Side-chain replacements in a minibinder against an Oscillospiraceae phosphatase

The target is a tyrosine-specific protein phosphatase domain-containing protein from Oscillospiraceae: MSQLPRSIHLTGVTNARELGGIPAAGGRKVRNGLLLRTGALCDGTADDLRRLEQVYHLAWVADFRTLKEAMARPDPPSHGTSFYHLLVIDESRSDMGAATGSVASHGWSADSEAMVGMARRNVFGPEAYCELLFTAWGLESYRAFFDLALKNDGEHALLFHCSAGKDRTGIGGVLLLSALGAEREAAVADYVLTNEYVAHDIARVEEYARTHYPQEAEALLPAIRSTVGVAQVTMDRMLDEIDARYGSMDAFLAGPMGLNSRKLERLRAIYLE

The starting binder has 76 residues: MKIRFVDNNGPDQVLFLAENSSGRVFPVSLRKLDSGNVRVYILKRKRGSVIYEAHWFEAKDLDEALEIVREFLESQ

The two are predicted to dock like this:
């Protein structure tokens, strides 16, 4: 665990890492200590919370979880930290909403039967991120995420998360890295790094499926991987659709995300070195 | 304040929607801590958006927790 790239060394918080060190615009790299991405914070240890407060000077938390997820497992308070919920999934109107609601009371993959059920329904198939991002809620929430990032004075961490820190958080990470001028390959590499962070959870659910559903398990493995972890094709599909709808990532960032040239330059001044 | 849709989430947590005198609705979570204190978690929606701000308080018991919720809602 401590050998995984860019770990921020939290023991109760899954998938916990920073974007610092990733190559970005103009031969620069993302500054360390300012952009943290994680799973839900509710199981953070006292040492985890102290580390966020004292090492990273945590000032902002962007929580992409639904209200049901957040209410069932609230983030713990932290001194000097402002907490925002940026609702991406409308629980009342989607298969993803129903699925996230069904596991809101515990960690994302804690219920292996629920994960297999989602895999059977292909809830997190290749189109899942397009269905998430290109909604009024998705566009509004990621725009607000950039507005929040622009508040930073360069001295405090912004932490962003969802339940497992993989999908809603992964989209936020890729969009933010793209705005900072990281190459698509580098942004997608950070996205797929989740699979190293949750490798044991993936293996556990795969073994559960083989034990309990031996006739269908092998056919389900790709969907189990994209449900418990992530699949690069899902992110590539979303990035290709951004290009198709808007002509380029730059156009998407400037339009729906509201990052005019002044804001983009300010964002890079804050987060690149 | 009006309280609606009370849901018990295990033995130590209750969730509900609270409405102030202006009709504004706030999701609330109250959780009993190991210390015996009650952690108050109130979500305030930014008008016209899908964005909520989280507000935290700590109370010595449920009665104080509910008074904190009432005072917060009416200050809004």
């Amino acid at each position: 665990m401590s050998q995984l790239p860019r770990s921020i060394h939290l023991t109760g918080v899954t998938n916990a890492r920073e974007l610092g060190g990733i190559p970005a615009a103009g031969g620069r790299k993302v500054r360390n200590g300012l952009l943290l991405r994680t799973g839900a914070l509710c199981d953070g240890t006292a040492d985890d919370l102290r580390r966020l407060e004292q090492v990273y000077h945590l000032a902002w938390v962007a929580d992409f979880r639904t209200l049901k997820e957040a209410m069932a497992r609230p983030d713990p308070p932290s001194h000097g930290t402002s907490f925002y919920h940026l609702l991406v999934i409308d629980e009342s109107r989607s298969d993803m909403g129903a699925a996230t609601g069904s596991v809101a009371s515990h960690g994302w993959s804690a219920d292996s039967e629920a994960m297999v059920g989602m895999a059977r329904r292909n809830v997190f198939g290749p189109e899942a991120y397009c269905e998430l991002l290109f909604t009024a809620w998705g566009l509004e929430s990621y725009r607000a995420f950039f507005d929040l990032a622009l508040k930073n004075d360069g001295e405090h961490a912004l932490l962003f998360h969802c339940s497992a820190g993989k999908d809603r958080t992964g989209i936020g990470g890729v969009l933010l890295l793209s705005a900072l001028g990281a190459e698509r390959e580098a942004a997608v590499a950070d996205y797929v790094l989740t699979n190293e962070y949750v490798a044991h959870d993936i293996a556990r659910v795969e073994e559960y499926a083989r034990t309990h559903y031996p006739q269908e398990a092998e056919a389900l493995l790709p969907a189990i991987r994209s449900t418990v972890g992530v699949a690069q094709v899902t992110m590539d599909r979303m990035l290709d659709e951004i290009d198709a709808r808007y002509g380029s990532m730059d156009a998407f960032l400037a339009g729906p995300m509201g990052l005019n040239s002044r804001k983009l330059e300010r964002l890079r001044a804050i987060y690149l070195e | 304040m009006k309280i609606r849709f009370v849901d018990n989430n295990g033995p130590d947590q209750v969730l509900f929607l609270a409405e102030n005198s202006s009709g504004r609705v706030f999701p609330v979570s109250l959780r009993k801590l190991d210390s015996g204190n009650v952690r108050v978690y109130i979500l305030k929606r930014k008008r016209g958006s899908v964005i909520y701000e989280a507000h935290w308080f700590e109370a010595k018991d449920l009665d104080e927790a509910l008074e904190i919720v009432r005072e917060f809602l009416e200050s809004q």

The site centres on target strand residues S82 to L86 and the adjoining L87. To one side lie the helical L67, M71 and A72 and the loop from R73 to P77; to the other lie W137, E140, S141 and A144 on another helix. The binder's fifth strand and the loop before it run along the target strand, pairing backbone to backbone, while the face of its sheet covers M71.

Every structure here, and every gain, loss or lack of change, is computed rather than measured. Replacements are always in the binder, and each variant is compared with the parent sequence, meaning the best design up to that point.

1. Q13→F with L43→M is predicted to be damaging. On strand 2, Q13 hydrogen-bonds to the backbone of target M71, whereas phenylalanine can only rest against target A72. On strand 4, methionine keeps leucine's contact with target H85 and also reaches L67, A70 and M71. The added nonpolar contact may not repay the lost hydrogen bond, but the two effects cannot be separated.

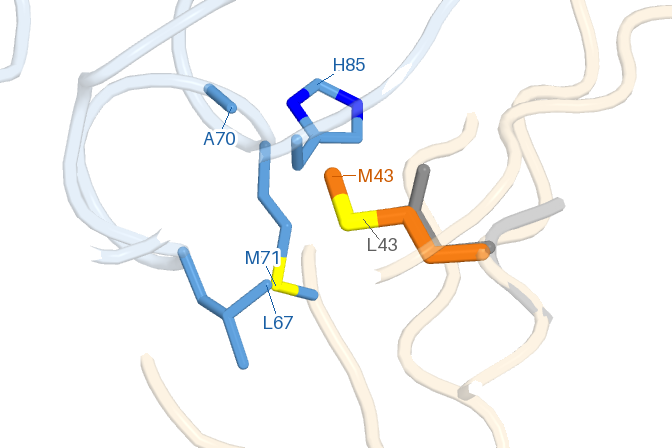
L43→M beside target L67, A70, M71 and H85, with the old side chain gray, the new one orange and target residues blue. Here and below, any dashes link polar atoms that lie close in one sampled model; the text follows the consensus of the predictions, so the two can differ.

2. Combining N9→W and I51→L gives what is expected to be a much weaker binder. The loop residue N9 gives up its hydrogen bond to the backbone of target A72, and the bulky indole lies against K68, A72 and S105 instead. On strand 5, leucine keeps target L86 but trades A144 for Y84. Either change could be responsible on this evidence.

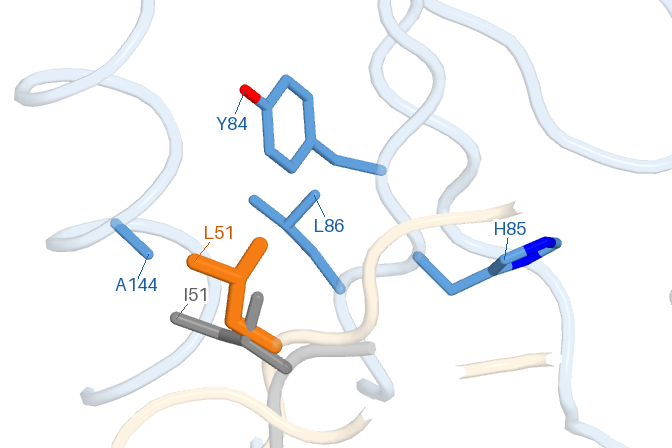
I51→L with target Y84, H85, L86 and A144.

3. Q13→F together with I51→Y is predicted to be severely damaging. The complex can no longer be modelled reliably, so there are no new contacts to read. Phenylalanine cannot make the hydrogen bond to target M71, and tyrosine may be too large for isoleucine's place against target L86 and A144.

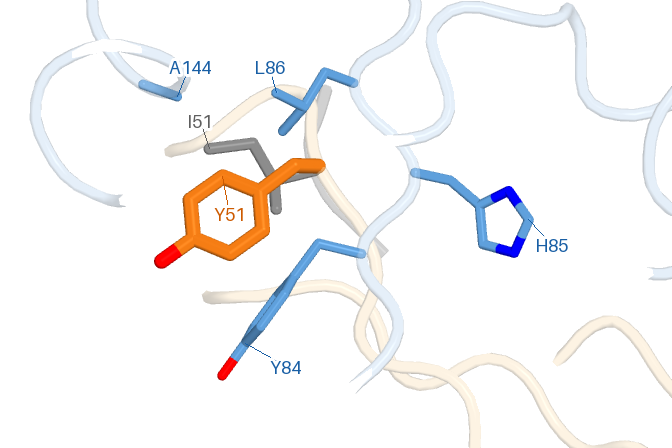
I51→Y with target Y84, H85, L86 and A144.

4. With Y41→K and Y52→W, the variant is expected to bind far more weakly, and its placement is uncertain. In the parent, Y41 on strand 4 covers target M71 and P74 and hydrogen-bonds to H85, while Y52 on strand 5 lies against target L67, H85 and L87. A new charge and a larger ring in this largely nonpolar patch are both plausible causes.

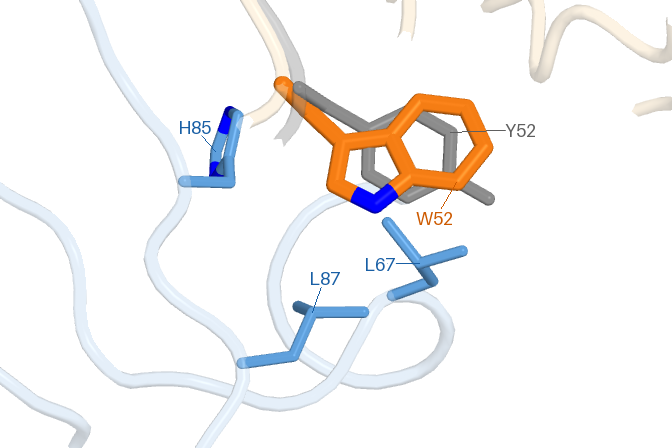
Y52→W with target L67, H85 and L87.

5. Y41→R alone is predicted to be damaging. Arginine still touches target P74, but loses the contact with M71 and the hydrogen bond to H85. Binder Q13 also loses its bond to the target M71 backbone. Together with the lysine variant, this suggests that a positive charge suits position 41 poorly.

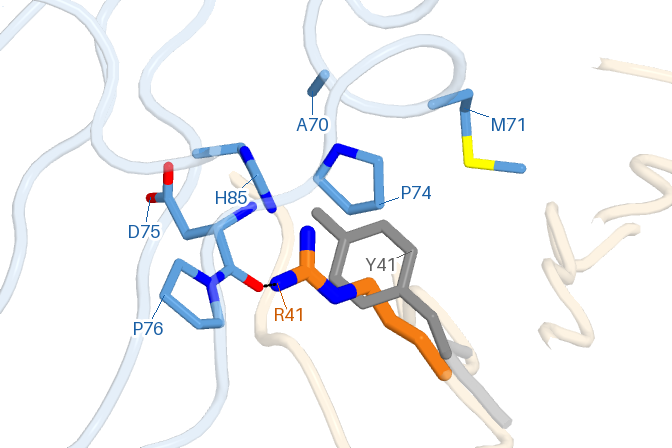
Y41→R with target A70, M71, P74, D75, P76 and H85.

6. The triple replacement L15→Y, Y41→L and Y52→R is predicted to be tolerated, with no clear change. On strand 2, tyrosine extends the contact from target M71 to A72, and binder N9 gains a hydrogen bond to the backbone of target S105. Against that, L41 only grazes target A70 and P74. R52 keeps target L67 and the backbone pairing with H85, but loses the ring's packing against H85 and L87. Gains and losses may cancel, and neither original tyrosine appears indispensable. The parent sequence stays.

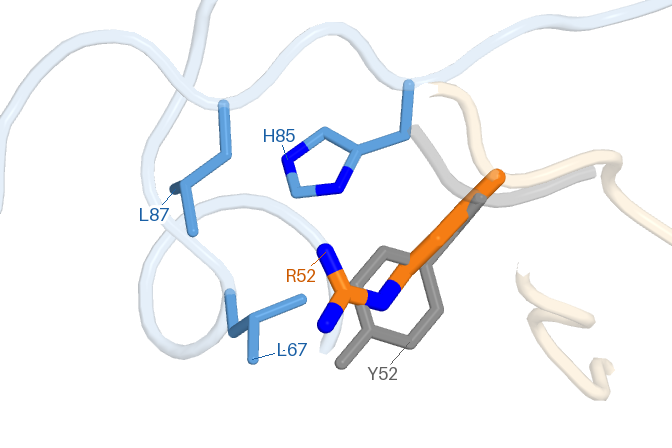
Y52→R with target L67, H85 and L87.

7. R39→F plus L43→H, both on strand 4, is expected to give a weaker binder. Phenylalanine meets target P77 as arginine did. Histidine touches target M71 and H85 and hydrogen-bonds to the latter, and binder A54 also comes against H85. However, binder Y41 loses its own bond to H85, so one hydrogen bond is merely exchanged for another. The contacts do not clearly explain the decline.

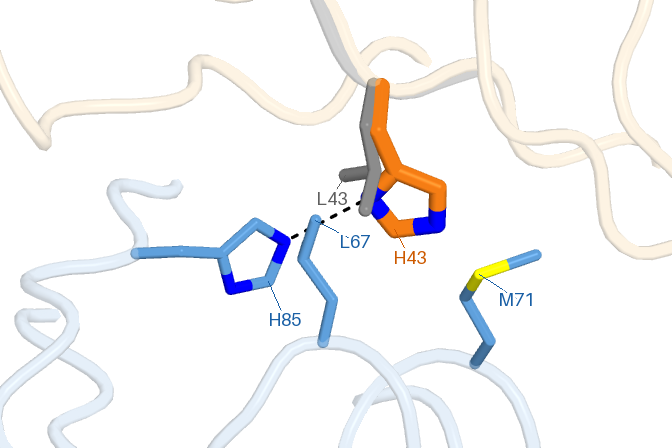
L43→H with target L67, M71 and H85.

8. V50→N, in the loop before strand 5, is predicted to be advantageous. Valine pairs its backbone with target L87 and makes packing contacts with W137, E140 and S141. Asparagine preserves the pairing and stays against W137 and E140, while adding hydrogen bonds to the L87 backbone and to S141; its own backbone also bonds to E140. A small amide probably satisfies polar groups here that valine can only cover. This variant becomes the parent sequence.

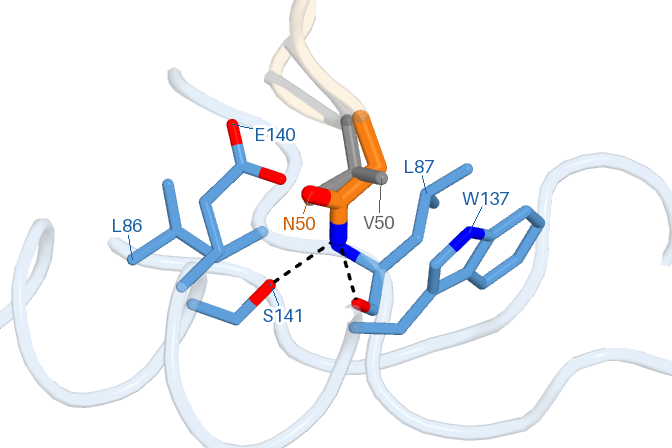
V50→N with target L86, L87, W137, E140 and S141.

9. Q13→K, P27→F and A54→Y together are predicted to be highly damaging, leaving no trustworthy model of the complex. In this parent, Q13 bonds to the backbone of target M71 and A72, P27 on strand 3 touches M71, and A54 on strand 5 pairs with and rests against target F83. Large rings in place of two compact residues could crowd the interface, though no single culprit can be assigned.

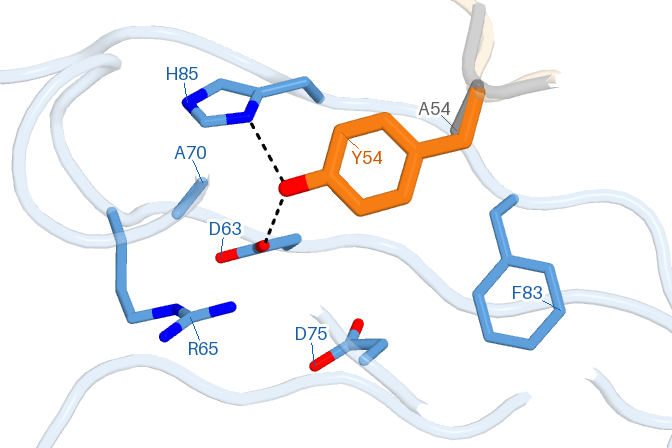
A54→Y with target D63, R65, A70, D75, F83 and H85.

10. The variant carrying Y41→M and W56→Y is expected to be a stronger binder. Methionine, flexible and uncharged, retains target M71 and P74 without the hydrogen bond to H85, and binder L43 also slips away from H85. On strand 5, tryptophan spreads over target P74 to P77 and F83; tyrosine keeps P77 and F83 and hydrogen-bonds to the D75 backbone. That bond may be worth more than the broader ring, but neither replacement is tested alone. Both enter the parent sequence.

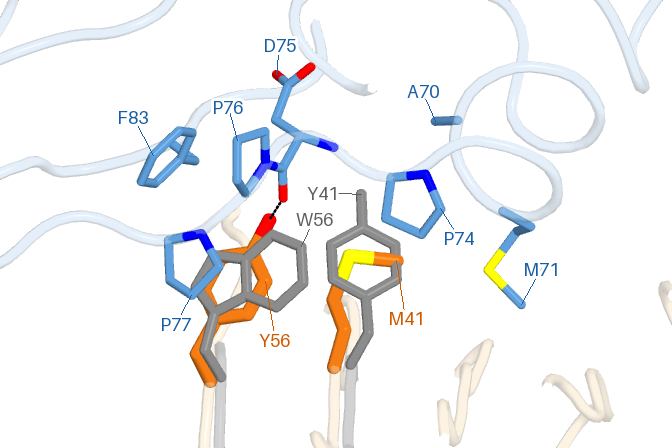
W56→Y and Y41→M with target A70, M71, P74, D75, P76, P77 and F83.

11. L15→E, S29→T and E53→K are jointly predicted to be advantageous. Glutamate lies along target M71 and A72, where leucine reached only M71. On strand 3, serine scarcely meets the target, whereas threonine hydrogen-bonds to the M71 backbone. Position 53 on strand 5 rests against target Y84 with either charge. Elsewhere, binder N9 touches target S105 and bonds to its backbone, binder P27 gains target L67, and binder M41 loses target M71. A better fit around the end of the target helix is a reasonable inference, but the credit belongs to the set, and all three are carried forward.

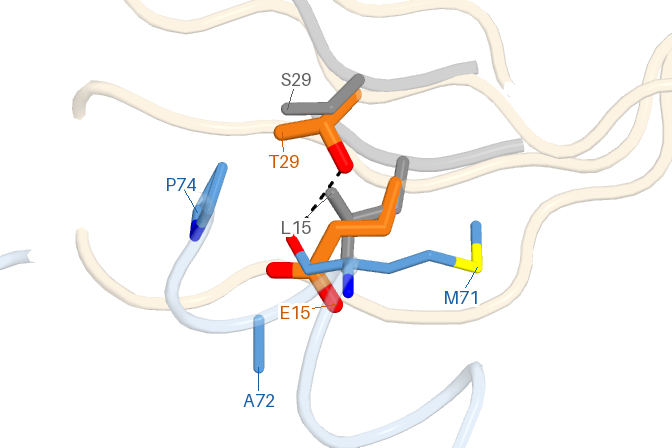
L15→E and S29→T with target M71, A72 and P74.

12. A54→K is expected to produce a weaker binder. Lysine keeps the backbone pairing with target F83, lies against F83 and H85, and forms salt bridges with target D63 and D75, while binder Y52 regains contact with H85. But the new charge also sits close to target R65. Repulsion and the cost of burying a long, charged side chain may outweigh the salt bridges. Along with the tyrosine variant, this points to a preference for a small residue.

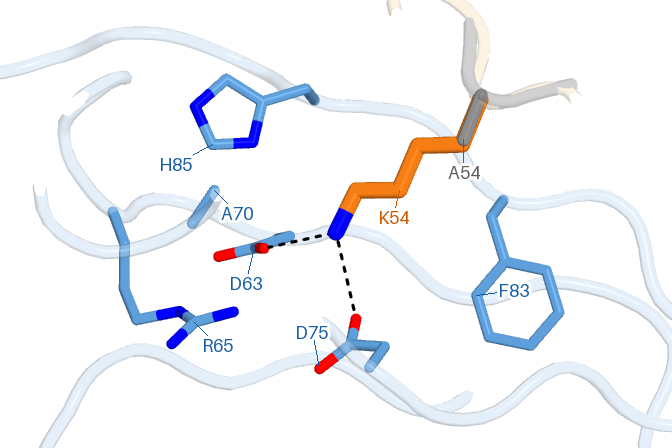
A54→K with target D63, R65, A70, D75, F83 and H85.

13. F16→H, on strand 2, is predicted to be very damaging. Phenylalanine only brushes target M71, and histidine makes no lasting contact. Other residues shift, however: binder N9 loses its hold on target A72 and S105, while binder T29, R31 and R39 pick up contacts with target M71, P74 and the C42 backbone, respectively. F16 probably supports the binder's own fold, so a more polar ring could disturb the interface indirectly.

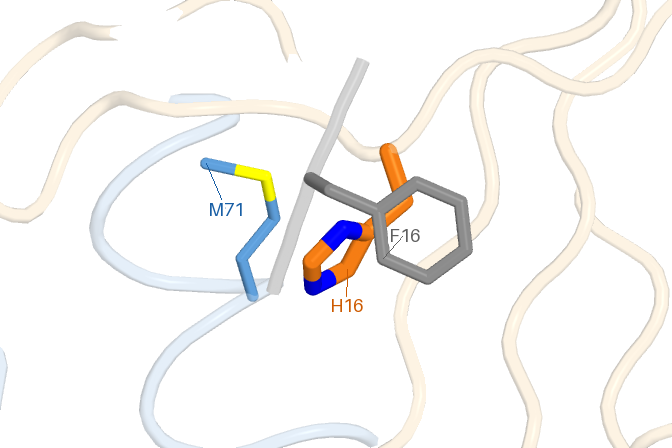
F16→H with target M71.

14. I51→L on its own is predicted to be tolerated, with essentially no change. Leucine keeps target L86 and A144 and adds E140 and S141, and the backbone of binder N50 gains a bond to target E140. Either aliphatic isomer seems to fit. This casts suspicion on N9→W in variant 2, although the parent differed there. Isoleucine is retained.

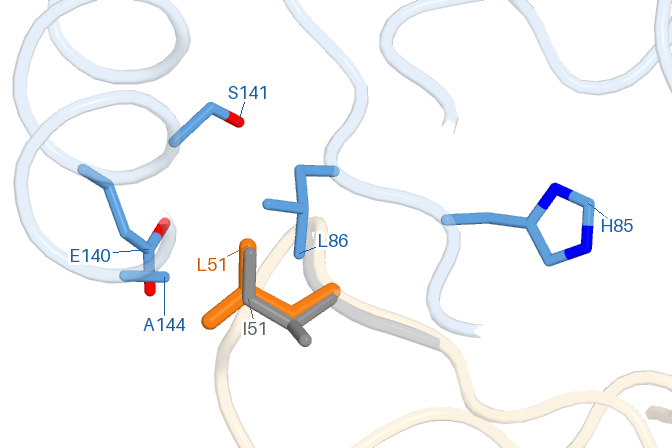
I51→L with target H85, L86, E140, S141 and A144.

15. R4→E with L62→F is expected to bind about as well as the parent. Neither position, on strand 1 and the helix respectively, makes a persistent target contact before or after, which fits the neutral result. Neither replacement is kept.

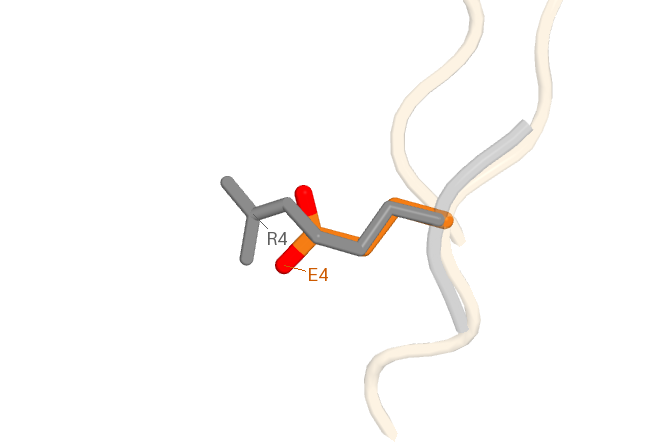
R4→E, with no target residue close enough to be drawn.

The best design overall is variant 11, which carries L15→E, S29→T, Y41→M, V50→N, E53→K and W56→Y. It is expected to be a much stronger binder than the starting design, and its interface is modelled with confidence.

Its sequence is: MKIRFVDNNGPDQVEFLAENSSGRVFPVTLRKLDSGNVRVMILKRKRGSNIYKAHYFEAKDLDEALEIVREFLESQ

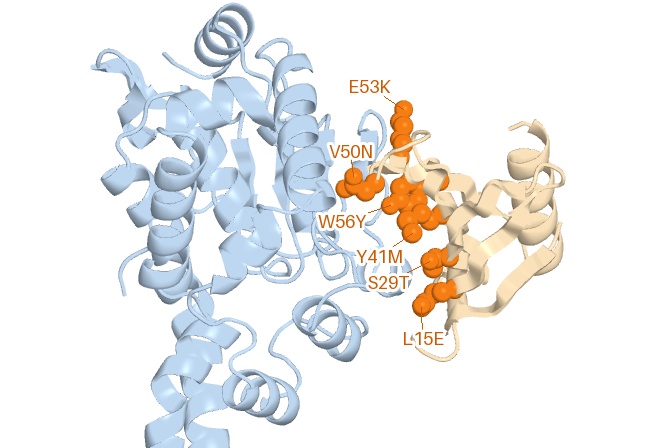
The whole final complex, with the target pale blue, the binder pale orange and side chains that differ from the start as orange spheres.

For this target, the predictions favor a binder that pairs with the backbone at target F83, H85 and L87 through its own positions 54, 52 and 50. Along that edge they favor a small residue at 54, an aliphatic one at 51 against target L86 and A144, and asparagine at 50 to reach target S141 and the L87 backbone.

They also favor polar side chains that meet the target's exposed backbone: binder N9, Q13 and T29 around target M71, A72 and S105, and binder Y56 at target D75. Between these, binder P27, M41, L43 and Y52 cover the patch formed by target L67, M71, P74, H85 and L87, although support for most of these choices comes from combined replacements.

The clearest things to avoid are a positive charge at binder 41, lysine at 54 despite its salt bridges, and histidine in place of F16. Large aromatic replacements at 9, 13, 27, 51 and 54 appear only in combinations predicted to be damaging, so they too deserve caution.